# Editing a minibinder against Rpo4

The starting design is an 85-residue helical minibinder set against Rpo4, an RNA polymerase subunit from Thermosphaera aggregans. All structures and outcomes here are computed, so statements about binding reflect predicted interface quality, untested by experiment.

Target: MSEIPLLEEKPLTNPEALNELKKVIDRLQAQGAPIPLLLTRTYDYLKRFSKIPYERVGEVKEFLRSKGLREESIIMIVNICPKTVDELRPLLELEDKTLETSVAEEISNFMSQYCVEKTGK

Starting design: SIELAIEIVRFFIRLFPTLDKIANFLKKIKAKVMSSSDDDSKASKKVKKFYKFVSPEEFKEFEELKKDLKEYIKEVLKKLKEEEN

The two are predicted to dock like this:
């Protein structure tokens, strides 16, 4: 039996989590409250791993849904942000789903337009 | 404050399943890429294939963060359960 029955909520993609965590940090800063180190570490991590701007996550999710992908696959694709078929196919193997090459190329080409470089900014 | 701790746990609970899934994916990819070391000339290509997904530093930091988040969640849940008693 779960120890905390009502604290679970829907999982977040990294860009969504980054956006939500920034709101918490901004509120604490405005209040003059100390920011726990774990929050700062989590924020820095999410900033480095958020490869799609928050404002565009909705577009990406809708596109991937239109290709018949399940939400778990969509979350992983947003977080890993594969820009080539070679990067995309290993993610889909976790789902035991095989896409036609033309569909896989369509997805990877779409993602390459949205994924930002891993420059740490 | 207890209210802040609850808010933080709610956020981490939403984040942790995604982090855990990414961790499992990265471990599977690393094992797959590294276990097929049939010769030295291909080892560099295999390492580069893995590091397309994550740098060595990012992989380490990711694993450490996941562990610390899990411990934080467990400690707060334990305290809440003791107070609920």

Binder helix 1 lays F11 against target L12, A17, E20 and L21, F12 against target L38, L39 and T42, and F25 against target M76, I80, L91 and L94. Helix 2 touches target I80 and E87, while helix 3 follows the target from L38 to F49. Each design edits the binder of the baseline, the best design so far.

1. What do K21N and L77K do? The design underperforms in silico. In helix 1, K21 rests on target M76, which the shorter asparagine only grazes. In helix 3, K77 gives up leucine's contact with target I4, although binder V9 picks it up.

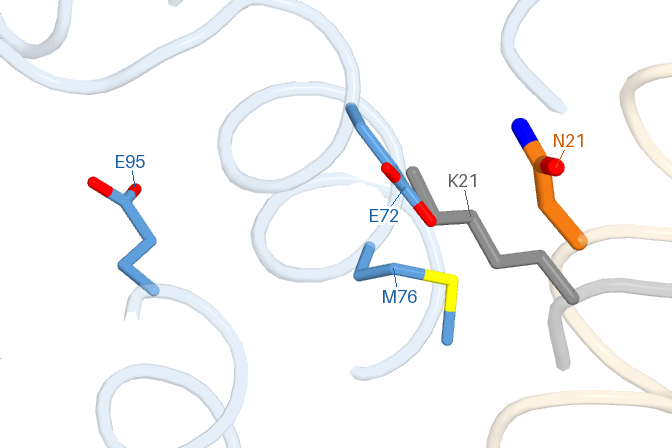
K21N near target E72, M76 and E95, with the old side chain gray, the new one orange and target residues blue. These views use one predicted model apiece and draw its polar contacts as dashes; only those that persist from model to model count as bonds in the text.

2. How do R14W, L15K and V54L fare? Predicted affinity decreases sharply. W14 still hydrogen-bonds to target E9 but loses arginine's salt bridge there, its bond to the target K10 backbone and its packing on target L12. K15 brings a charge against that leucine, plausibly another cost, while L54 reaches target I80.

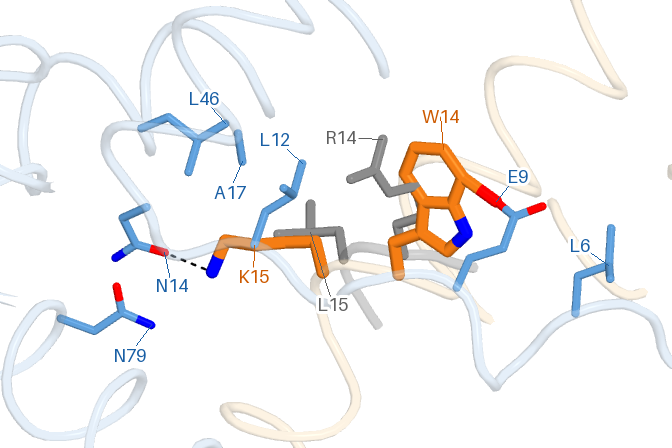
R14W and L15K near target E9, L12, A17 and L46.

3. What follows from I13W and F53Q? The modelled interface is about as good as before, so the baseline stays. W13 finds target P5, while Q53 abandons phenylalanine's packing on target I80 and E87. Gain and loss may cancel, or neither may matter much.

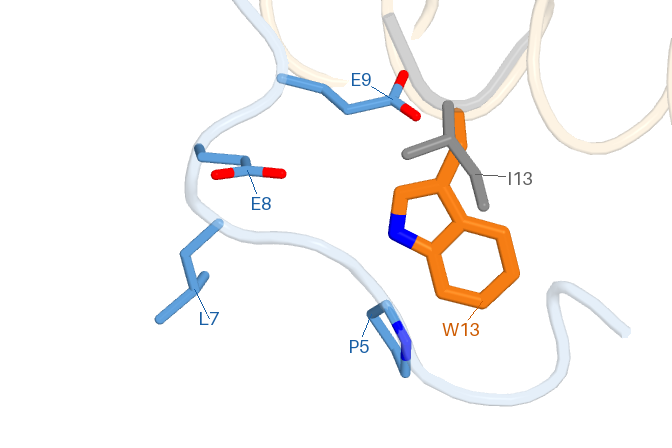
I13W near target P5, L7 and E9.

4. What about R14D and T18Y? They are predicted to weaken binding greatly. Aspartate loses arginine's hold on the target loop and probably sits poorly near acidic target E9. Y18 gains contacts with target I75 and N79 but drops threonine's hydrogen bond to the target L12 backbone.

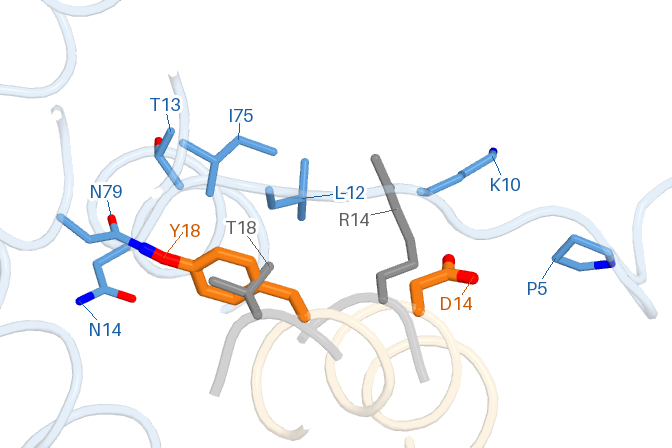
T18Y and R14D near target K10, L12, I75 and N79.

5. How does the interface respond to K21T, F25I and D68Y? It deteriorates in the model. T21 still touches target M76, but I25 keeps only that residue from phenylalanine's broad hydrophobic patch. Y68 swaps a salt bridge with target R41 for a hydrogen bond and packing. Either change could contribute.

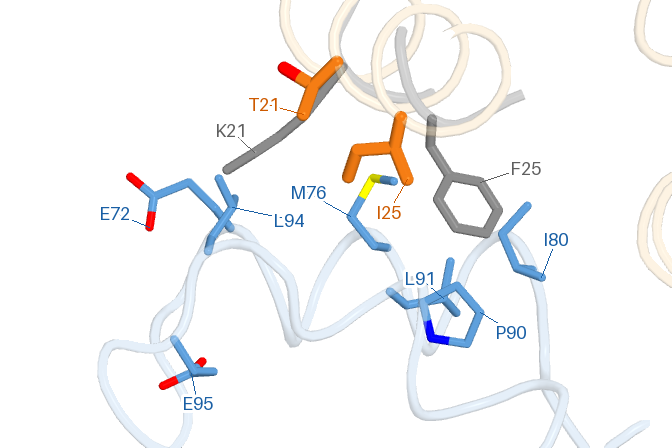
F25I and K21T near target M76, I80, L91 and L94.

6. What happens with K32G and L77T? The design outperforms the baseline in silico and replaces it, carrying both edits forward. Glycine removes a faint contact with target E93, and threonine lets go of target I4. The binder shifts, bringing its L65 onto target R41 and its F25 off target L94. These contacts do not clearly explain the gain.

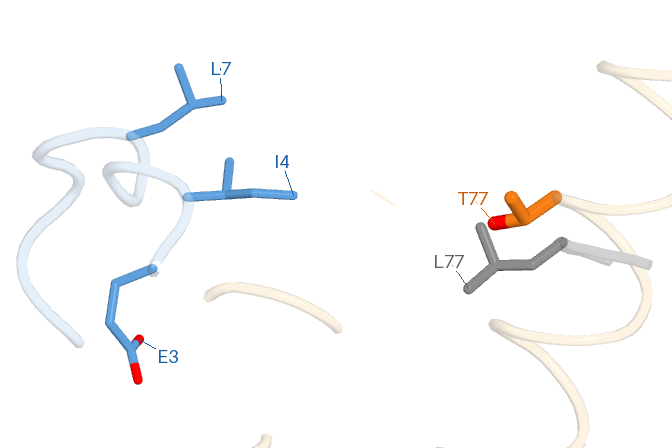
L77T near target E3, I4 and L7.

7. How do F16H, F53R and Y72W compare? The modelled interface deteriorates markedly. F53 only brushes target K51 and E87 in this baseline. R53 bonds to the target C81 backbone but approaches target K83, where like charges may repel. Position 72 stays on target L38, and position 16 has no stable target contact either way.

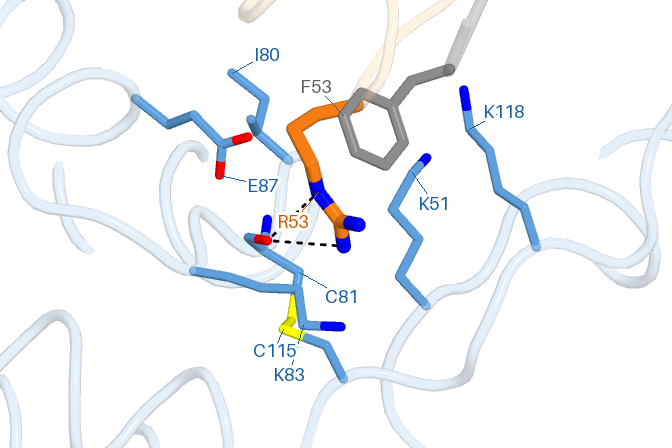
F53R near target K51, C81, K83 and E87.

8. What if F50V accompanies F53R and Y72W? Predicted affinity decreases. V50 gains packing on target E87 and P90, and W72 remains on target L38. R53 adds a salt bridge with target E117, yet again lies near positive target K83. Extra contacts evidently need not improve a prediction.

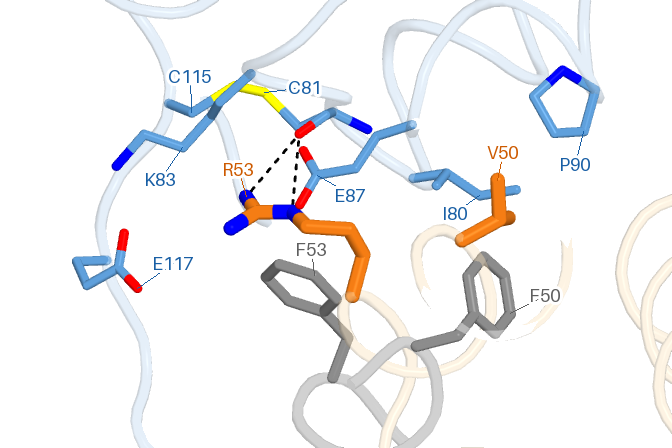
F53R and F50V near target K83, E87, P90 and E117.

9. And P17K with F53R? This pair underperforms in silico. Neither proline nor lysine at binder position 17 holds the target here. R53 again sits by target C81 and K83, the binder shifts, and its V54 leaves target F49. Arginine is a recurring suspect, though not tested alone.

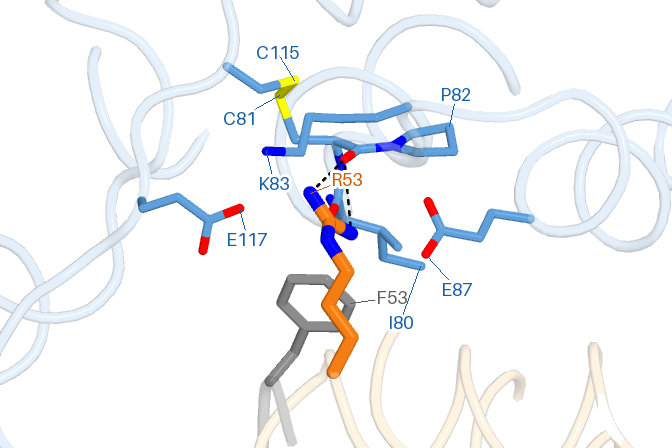
F53R near target C81, K83 and E87.

10. Where do F11L, K21L and F53T lead? The model predicts weaker binding. L11 keeps target E20 and L21 but loses the ring's reach to target L12 and A17. Binder L21 gains packing on target E72 and I75, and T53 on target E87. As the binder shifts, its I8 and F12 leave target L39, suggesting a looser hydrophobic core.

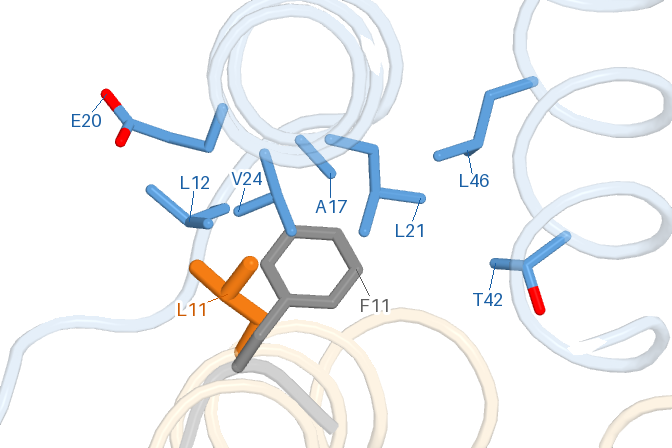
F11L near target L12, A17, E20 and L21.

11. What is the effect of P17K, K21M and E61A? Predicted affinity increases, and all three enter the new baseline. With the binder repositioned, K17 now hydrogen-bonds to the backbone of target L7 and E9. M21 packs on target P11, E72 and M76, a surface that plausibly suits a flexible, uncharged chain. A61 trades a salt bridge with target R48 for packing on target Y45 and F49. No edit can take sole credit.

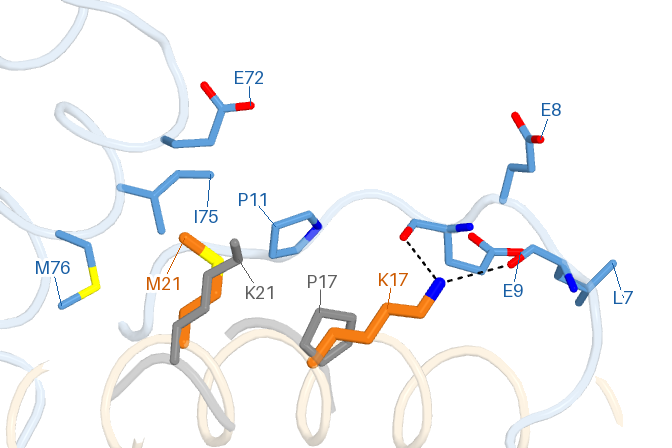
K21M and P17K near target L7, E9, P11, E72 and M76.

12. How do F11I, K46Q and F53R perform? The modelled interface deteriorates. Like leucine before it, I11 misses target L12 and A17, pointing to a need for the ring's reach. Q46 only skims target D86. R53 forms a salt bridge with target E87 and bonds to the target I80 and C81 backbone, but loses phenylalanine's packing on target I80.

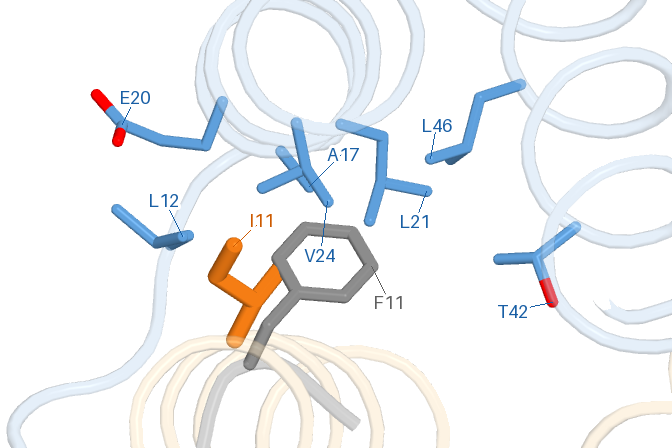
F11I near target L12, A17, E20 and L21.

13. What comes of R14P, F62Y and T77S? The design underperforms badly in silico. P14 touches target L7 and L12 but loses arginine's packing on target E9 and cannot donate its hydrogen bond to the target K10 backbone. Proline may also distort helix 1. Y62 stays on target Y45, and S77 loses only a faint touch on target P5.

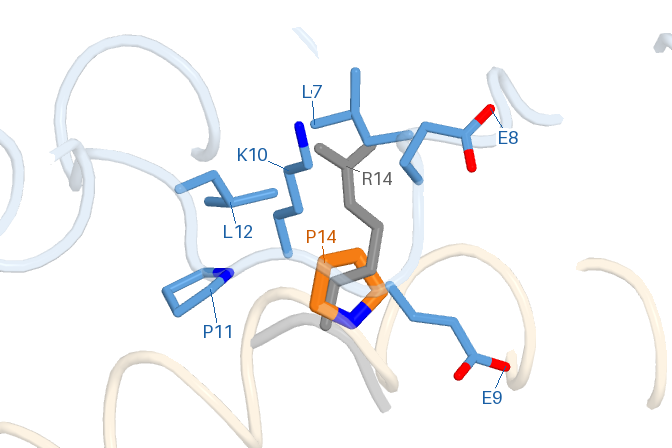
R14P near target L7, E9, K10 and L12.

14. What do E7V, F12L and F53W bring? They are predicted to weaken binding. V7 forfeits a salt bridge with target R27, and L12 on the binder keeps target L39 while losing target L38 and T42. In the shifted complex, W53 extends onto target P90 and L91, apparently too little compensation.

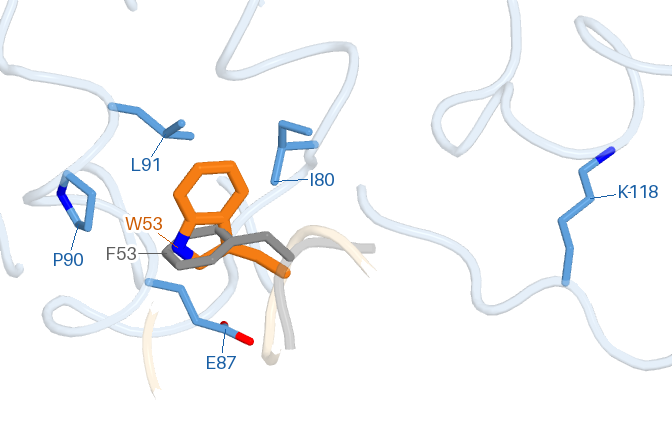
F53W near target I80, E87, P90 and L91.

15. How do K52A, E57Y and K74A turn out? Predicted affinity decreases steeply. A52 loses a salt bridge with target E87, and Y57 loses one with target R48, hardly touching it. Position 74 has no stable target contact before or after. The lost charge pairs are a likely cause.

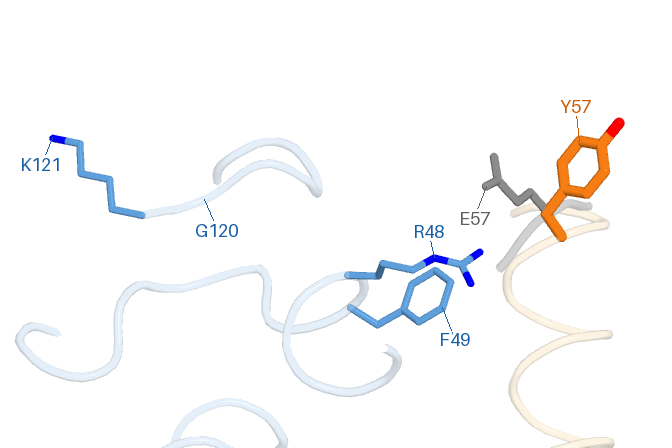
E57Y near target R48 and F49.

16. What about F53R with D68E? The modelled interface deteriorates. E68 preserves the salt bridge with target R41 and adds packing on target L38. R53 leaves target I80 and reaches target E117, once more beside target K83, making it the likelier liability.

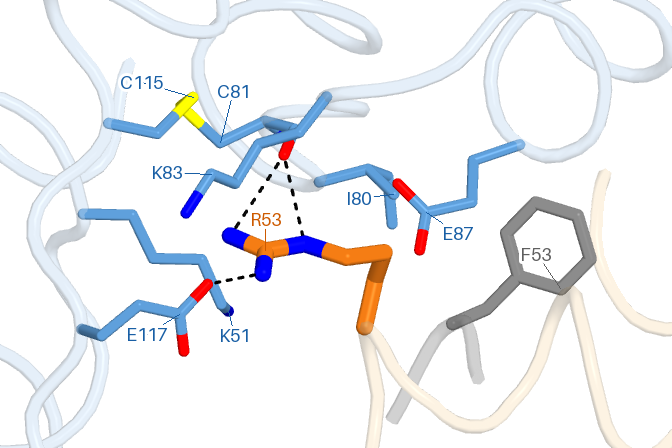
F53R near target I80, K83, E87 and E117.

17. What happens with K17A, F25L and D68L? Predicted affinity is essentially unchanged, and the baseline stands. A17 loses lysine's backbone bonds, L25 holds target M76 and L94 instead of the ring's wider patch, and L68 drops the salt bridge with target R41. New packing, including binder L26 on target M76, may compensate.

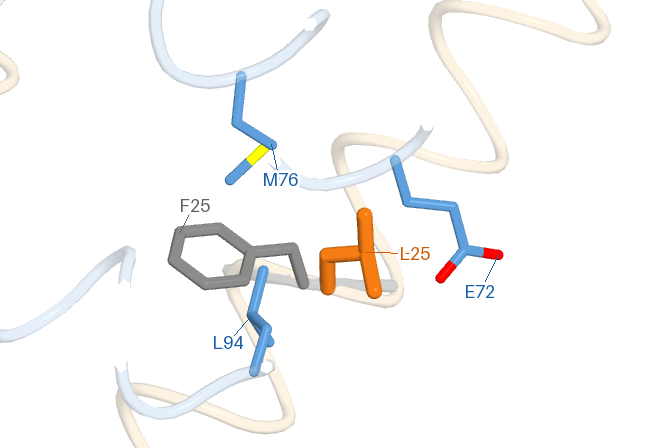
F25L near target E72, M76 and L94, with the old binder laid onto the new pose.

18. How do F11Y, I22K and E58D fare? The model predicts much weaker binding. Y11 bonds to the target A17 backbone but loses target L12, and its hydroxyl may suit this largely nonpolar site poorly. K22 puts a charge against target M76 and leaves target N79. D58 switches its salt bridge from target K51 to target R48.

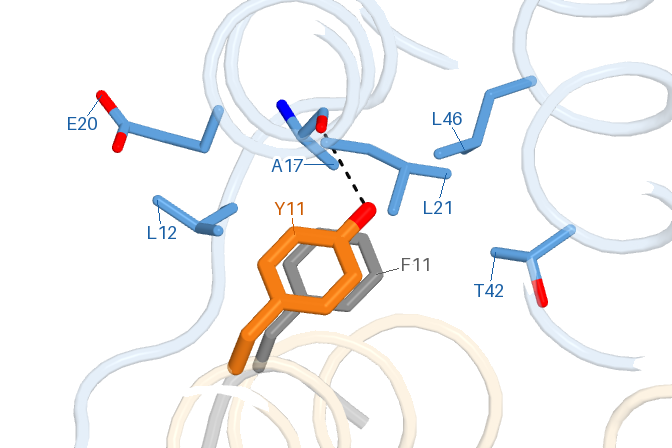
F11Y near target L12, A17, E20 and L21.

The best design is design 11, which carries P17K, K21M, K32G, E61A and L77T. It far outperforms the start in silico, with a confidently predicted interface.

Final design: SIELAIEIVRFFIRLFKTLDMIANFLKKIKAGVMSSSDDDSKASKKVKKFYKFVSPEEFKAFEELKKDLKEYIKEVTKKLKEEEN

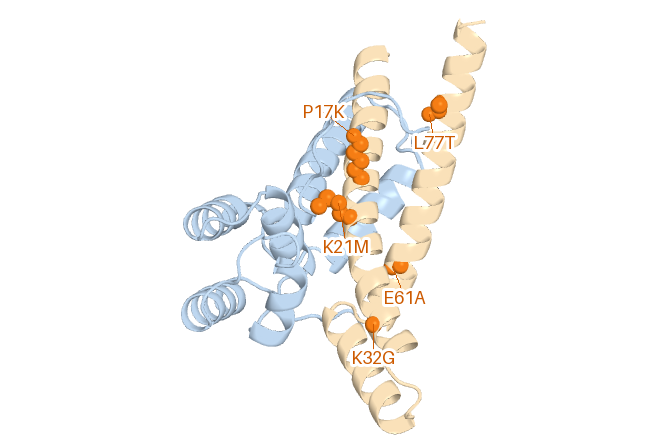
The final complex, with the target pale blue, the binder pale orange and side chains that differ from the start as orange spheres.

What does this target want? Because edits came in groups, each preference is an inference. The predictions favor a hydrophobic face on binder helix 1: phenylalanine at 11 spanning target L12, A17 and L21, phenylalanine at 12 on target L38, L39 and T42, and methionine at 21 and isoleucine at 22 on target M76. Along helix 3, they favor alanine at 61 and nonpolar residues at 62 and 65 against target Y45.

Around this core, the favored polar residues are arginine at 14 and threonine at 18 on the target's E9 to L12 loop, with binder E7, K52 and E57 pairing with target R27, E87 and R48. Binder positions 17, 25 and 68 look more flexible, since they can change together without a predicted loss.

The predictions argue against replacing binder F11 or R14, adding positive charge at 15 or 22, or removing the salt bridges at 52 and 57 together. They also disfavor arginine at 53, where every design carrying it underperforms in silico despite its added polar contacts.